A phenylalanine on a loop of the target, an FBD domain-containing protein from Brassicaceae, lay between two helices of the starting design, a 64-residue minibinder. Around it were other nonpolar side chains, a short strand and charged residues at either side.

Target sequence: MLLTDEMIQCCSTIKFSRLTKCKIFPSDSEWMDSLVPFLQNTPNLNFLIVDYTFTGRPPIASSSWSESNYDPKCLSTSLEKFELIGYGGRDEEQELVDYILTKSICLETAKISLRSTFLELEDKDTRLEELKAIPRASITSQLLLKT

Starting binder sequence: NSKAARRLMDLVFSLVSILLEPGESRDQAEEVMEFIRSLLRVVRDPEVRRFLEESLRELEEAVQ

This is the structural model for those sequences.
Amino acid sequence: MLLTDEMIQCCSTIKFSRLTKCKIFPSDSEWMDSLVPFLQNTPNLNFLIVDYTFTGRPPIASSSWSESNYDPKCLSTSLEKFELIGYGGRDEEQELVDYILTKSICLETAKISLRSTFLELEDKDTRLEELKAIPRASITSQLLLKT
Amino acid sequence: NSKAARRLMDLVFSLVSILLEPGESRDQAEEVMEFIRSLLRVVRDPEVRRFLEESLRELEEAVQ
Repeated sequence: MLLTDEMIQCCSTIKFSRLTKCKIFPSDSEWMDSLVPFLQNTPNLNFLIVDYTFTGRPPIASSSWSESNYDPKCLSTSLEKFELIGYGGRDEEQELVDYILTKSICLETAKISLRSTFLELEDKDTRLEELKAIPRASITSQLLLKT
Repeated sequence: NSKAARRLMDLVFSLVSILLEPGESRDQAEEVMEFIRSLLRVVRDPEVRRFLEESLRELEEAVQ
């Protein structure tokens, strides 16, 4: 507790200039508040993997994506591959995909692996059409939906 | 607070987990190790410190 503010400051000011690949395991509904600051601190990130396989359901949808922040440099300069594992059709997951696809100018591939529980949803086709309809900053990128 | 500590441990876990896979860059591992060392200079929570020390040891073994 005594060092909580210092820990946050340390995380927000460090640059991982050599980090090119990262796999993130979101633990709760509020981790999205940390994603953009993390990406701002990984300017040469090439490959981002976000694994929702074991993430519990968020109690309240986050609106942090509407906050005014600088776009991370890696989205305009280096991010070529994005993978989301365990897509369950949650709004948070859709917002992440929307953010990455609409901002990542260098993106070559976005792979979204569907959770088995998603395949049982009555509105799965609507959710998939929403993913496919997201405008992509990289016009040559491939969106791959996997089961 | 406990939420901030959890977020920090989740971040470190994410950074470390990909770097322990075979064939990953030594430069990236060294950068993450330096980050963990910087955290150990300011973190006082014993549970968080133990986690950070274990994570650092794993990375040190992986680059040896």

Every complex here was modelled, so structures and binding outcomes alike are predictions, not measurements. That phenylalanine was target F16, touched by binder L15, E31, V32 and F35. All mutations were in the binder, and each mutant was built on and compared with the baseline, the best design up to that point.

## Mutant 1

S14T+V32A+F35Y+R44W altered residues that contacted target I24 and the F25 backbone (S14), F16 (V32), C10, C11, I14 and F16 (F35), and L3 (R44). Predicted binding was weaker, with no reliable placement of the binder. Shortening the valine or adding a hydroxyl to the phenylalanine may have disturbed nonpolar packing.

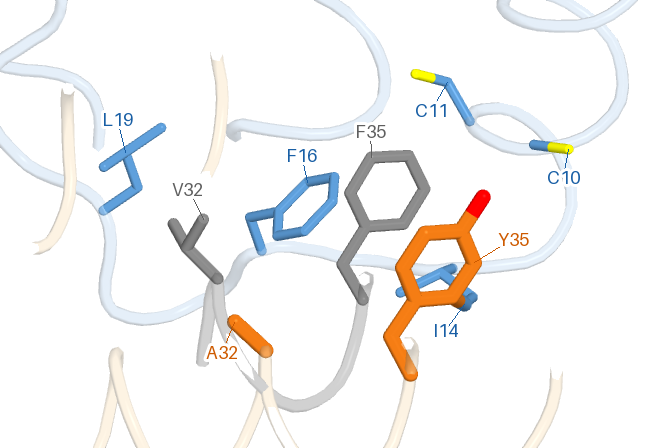
F35Y and V32A near target C10, C11, I14, F16 and L19, with old side chains gray, new ones orange and target residues blue. These views use one predicted model apiece and draw its polar contacts as dashes; a bond that most other predictions lack is treated as absent in the text.

## Mutant 2

Before L11M+L15M+I18V+E24F, binder L11 touched target F38, L15 touched F16 and F38, I18 lay against K21 and K23, and E24 formed a salt bridge with K21. The modelled interaction got stronger, making this the baseline.

Binder M11 additionally reached target C11, M15 reached L19, and V18 reached C22. Binder F24 had no steady partner, but E21 took over its salt bridge, while R7 lost its own to target E30. Flexible methionines may have fitted the nonpolar surface better, though no mutation was isolated.

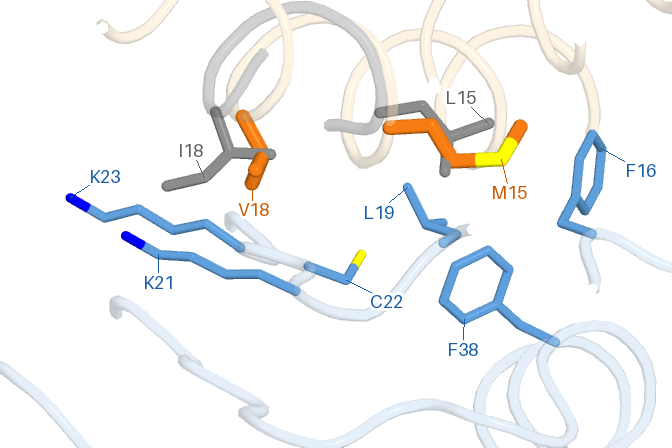
L15M and I18V with target F16, L19, K21, C22, K23 and F38.

## Mutant 3

R44L replaced a loop arginine that grazed target L3. The predicted effect was negative. The leucine found no lasting partner, and the contacts offered little explanation for the decline.

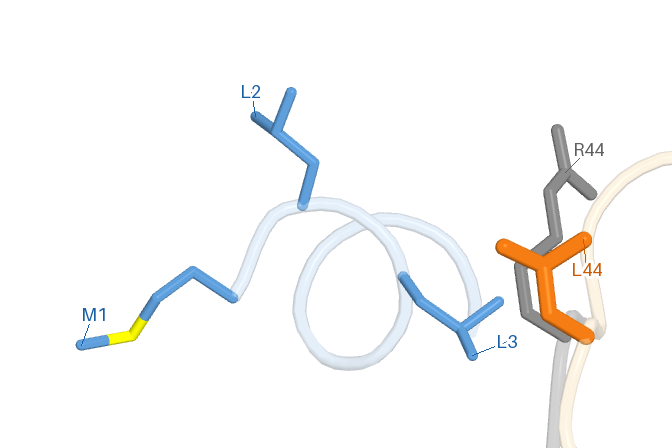
R44L beside target M1, L2 and L3.

## Mutant 4

S14F+M15F+E21F put aromatic rings where S14 met target I24, M15 met F16, L19 and F38, and E21 paired with K21. This mutant was predicted to bind far more weakly and had no dependable docking position. The rings plausibly crowded the interface, and one removed a salt-bridging charge.

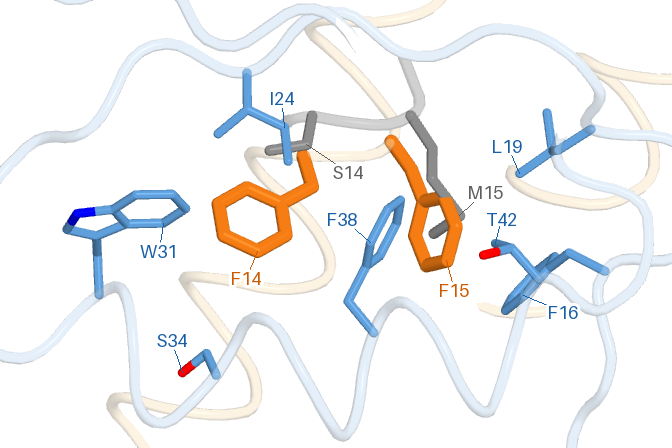
S14F and M15F among target F16, L19, I24, W31, S34, F38 and T42.

## Mutant 5

In A5I+S14I+L19D+V42L, the outgoing residues touched target M7 (lightly), I24, L19 and E6, respectively. Predicted binding was much weaker, and the complex was uncertain. Extra bulk at binder position 14, or an aspartate facing a target leucine, could have been responsible.

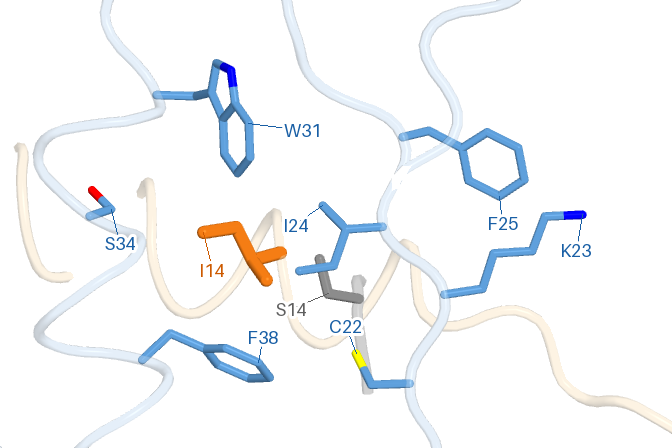
S14I amid target C22, K23, I24, F25, W31, S34 and F38.

## Mutant 6

N1E+F35W+L39F changed N1, which brushed target M1 and T4, along with F35, against C10, C11, I14 and F16, and L39, against C10. The modelled interaction got far weaker, leaving no trustworthy arrangement. Enlarging neighboring side chains together may have overfilled the space by target C10.

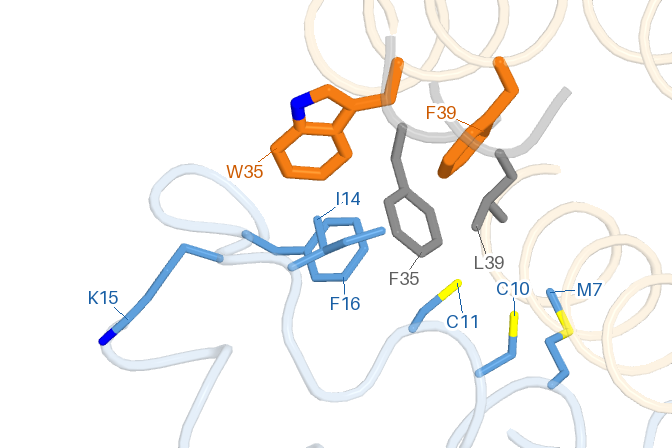
F35W and L39F near target M7, C10, C11, I14, K15 and F16.

## Mutant 7

S14A removed the hydroxyl from a serine lying against target I24. The mutant was predicted to bind more tightly and became the baseline. Alanine kept that contact and gained a backbone-to-backbone hydrogen bond with target K23. Small, nonpolar and helix-favoring, it probably let the helix sit closer to the strand.

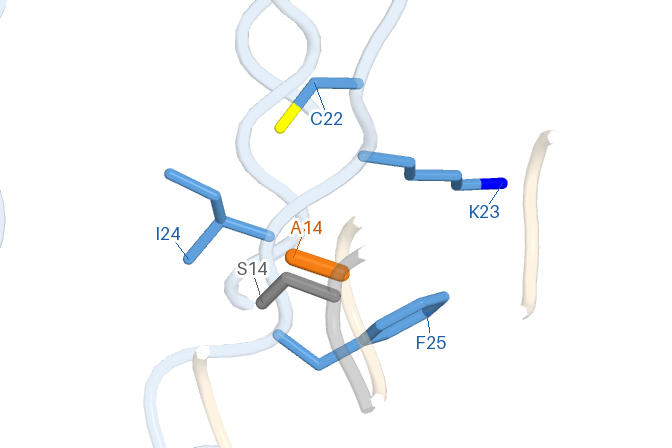
S14A facing target C22, K23, I24 and F25.

## Mutant 8

K3R exchanged a lysine that leaned on target E30 and formed a salt bridge with it. Predicted binding was essentially unchanged, so the baseline stayed. Arginine bridged to both target E30 and D33 but lost the packing contact. Exposed salt bridges often add little because water competes for the charges.

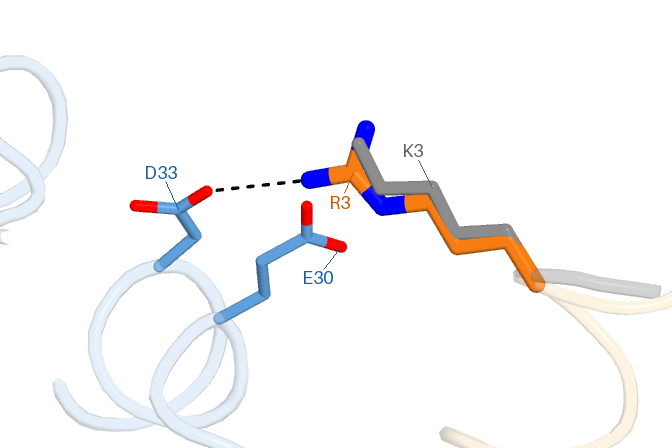
K3R with target E30 and D33.

## Mutant 9

D10M replaced an aspartate hydrogen-bonded to target S27. The predicted effect was about neutral, and the mutation was not kept. Methionine spread across target I24, F25, P26, S27 and W31, and binder R7 regained its salt bridge to target E30. These gains may only have offset the lost hydrogen bond.

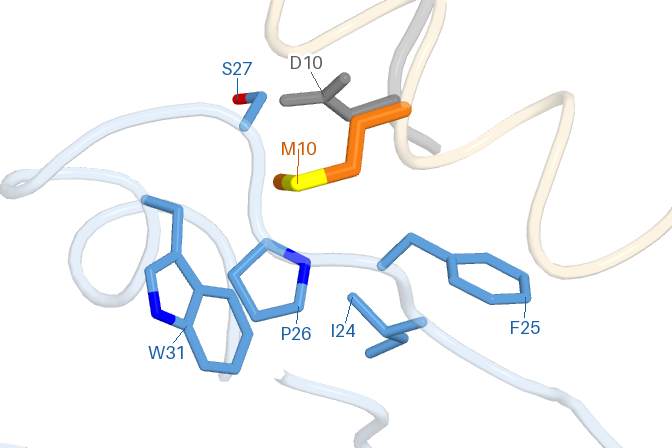
D10M alongside target I24, F25, P26, S27 and W31.

## Mutant 10

D10M+F13K+A62K again replaced the partner of target S27, together with F13, which rested on target F25, and A62, which had no regular target contact. Predicted binding was stronger, and all three mutations entered the baseline.

Binder M10 touched target I24 and W31, K13 still lay against F25, and K62 stayed off the interface. Since D10M alone had been neutral, one or both lysines presumably mattered, perhaps together with it. The contacts did not show how.

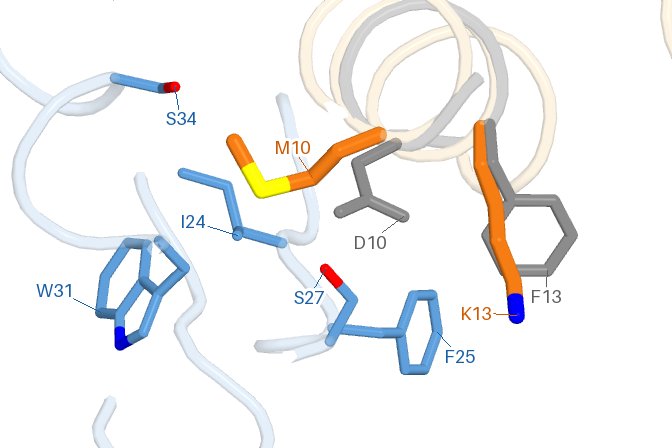
D10M and F13K with target I24, F25, S27, W31 and S34.

## Mutant 11

D27N+Q28M+E31F+V43A centered on a target loop. Binder D27 skimmed target R18, Q28 hydrogen-bonded to its backbone, and E31 touched F16 and R18 while bonding to the S17 and R18 backbone. Binder V43 met target M7. The predicted effect was strongly negative, with no credible binding mode. Methionine and phenylalanine side chains could not supply those hydrogen bonds, a likely cause.

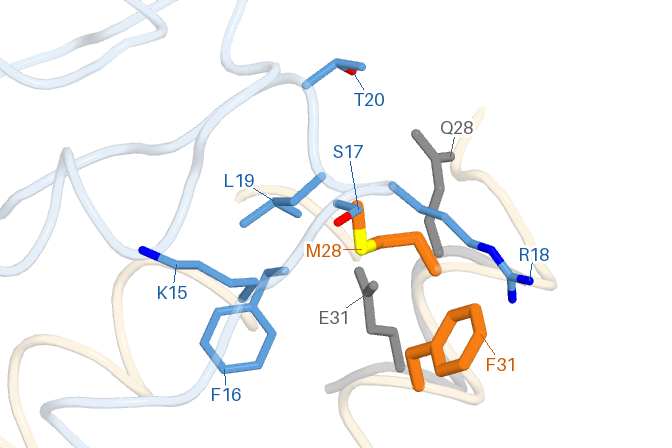
E31F and Q28M, laid onto the earlier design's pose, near target K15, F16, S17, R18, L19 and T20.

## Mutant 12

K3R+V18T+E31V altered the salt-bridge partner of target E30, the valine against target K21, C22 and K23, and the glutamate bonded to the loop backbone. Predicted binding became far weaker, and the binder could not be placed with confidence. K3R had been neutral earlier, so suspicion fell on the added hydroxyl at position 18 and the lost carboxylate at 31.

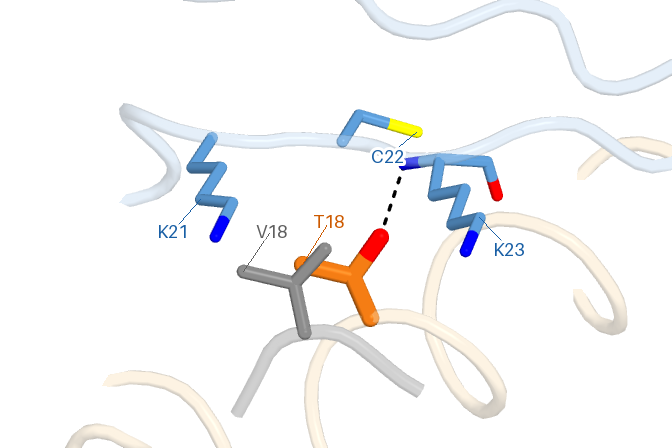
V18T against target K21, C22 and K23.

## Mutant 13

In the baseline for R7L+L8R+V43I, binder R7 touched target S34, L8 grazed M7 and C11, and V43 met M7. The mutant was predicted to bind much more weakly, without a well-defined complex. Moving the positive charge toward nonpolar target residues may have been costly.

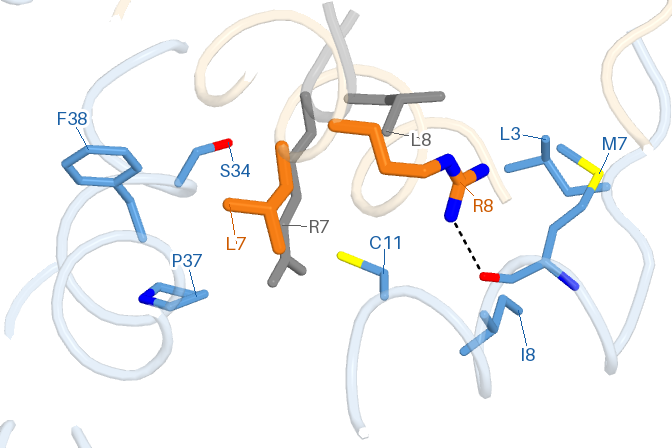
R7L and L8R near target L3, M7, I8, C11, S34, P37 and F38.

## Mutant 14

A14L+F35L+V43M+D45T changed A14, in contact with target K23 and I24; F35, with C10, I14 and F16; V43, with M7; and D45, which lacked a steady partner. The modelled interaction got much weaker.

The binder shifted. Its L14 met target S34 and F38 instead, L35 no longer reached F16, and M43 stayed on M7. Binder K3, M10 and K13 lost hold of target E30, I24 and F25, respectively. The larger residue at position 14 may have pushed the helix off the strand.

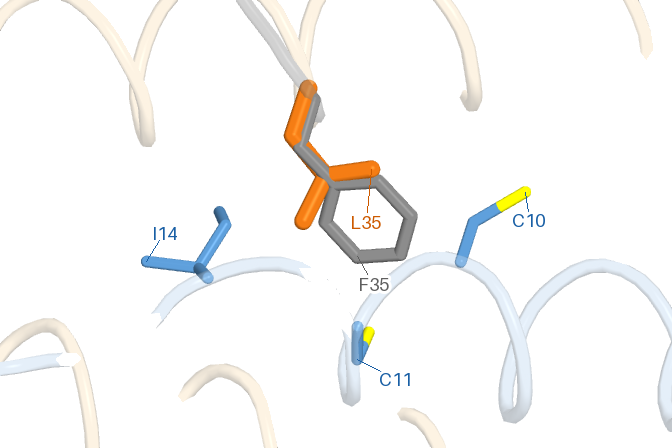
F35L with target C10, C11 and I14, the old binder laid onto the new pose.

## Mutant 15

S17V replaced a serine that only brushed target K23 and F25. The predicted effect was positive, and the mutation joined the baseline. Valine settled against target F25, probably giving the ring a better nonpolar partner than a hydroxyl could.

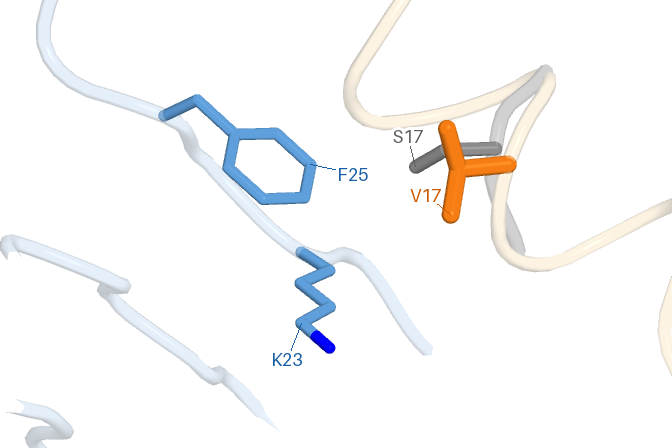
S17V beside target K23 and F25.

## Mutant 16

N1R+V18A+L19V+E31K changed N1, by then without a steady partner; V18, against target K21, C22 and K23; L19, against target L19; and E31, bonded to the backbone of target S17 and R18. Predicted binding was far weaker, and no convincing complex emerged. Lysine could not accept those hydrogen bonds and might have repelled target R18, while the smaller residues may have left gaps.

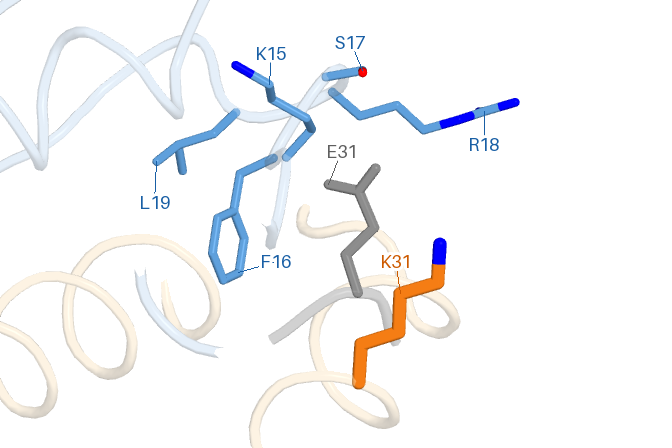
E31K near target K15, F16, S17, R18 and L19.

## Mutant 17

R7K+L8W+V32M replaced R7, now salt-bridged to target D28, E30 and D33 and hydrogen-bonded to the E30 backbone, plus L8 and V32, which touched target M7 and F16, respectively. The predicted effect was sharply negative, with the binder's position unresolved. Lysine may not have matched arginine's broad bonding group, or the larger nonpolar residues may not have fitted.

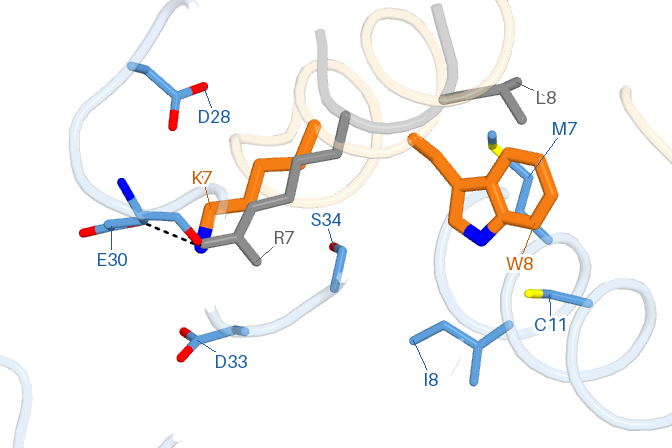
R7K and L8W near target M7, I8, C11, D28, E30, D33 and S34.

## The resulting design

Mutant 15 was the best overall, carrying D10M+L11M+F13K+S14A+L15M+S17V+I18V+E24F+A62K. It was predicted to bind far more tightly than the starting design, with a confidently modelled interface.

Final binder sequence: NSKAARRLMMMVKAMVVVLLEPGFSRDQAEEVMEFIRSLLRVVRDPEVRRFLEESLRELEEKVQ

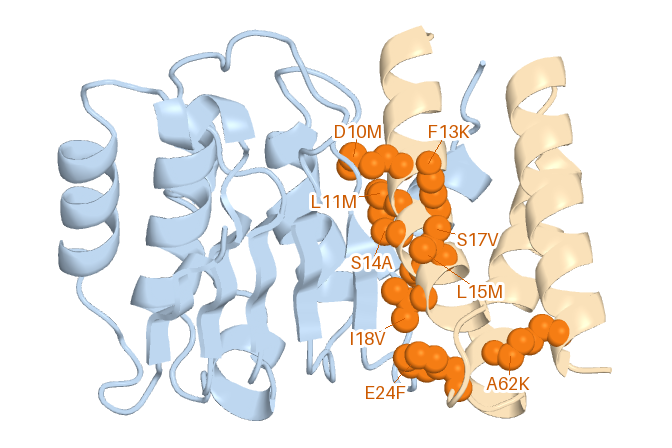
The final complex, with the target pale blue, the binder pale orange and side chains that differ from the start as orange spheres.

## What this target wants

The predictions favored a close-fitting nonpolar core: binder M11, M15, V32 and F35 over target F16 and F38, M10 by target I24 and W31, and V18 along the strand. The clearest evidence, from single mutations, supported a tiny alanine at binder position 14 against target I24 and a valine at 17 against target F25.

Around that core, the favored design kept hydrogen-bonding side chains, Q28 and E31, at the backbone of target S17 and R18. Binder K3 and R7 supplied positive charge near target D28, E30 and D33, and binder E21 answered target K21.

The predictions argued against enlarging binder position 14, replacing E31 or F35, and putting charges against nonpolar target residues, although these were tried only alongside other mutations. Extra contacts alone did not ensure stronger predicted binding.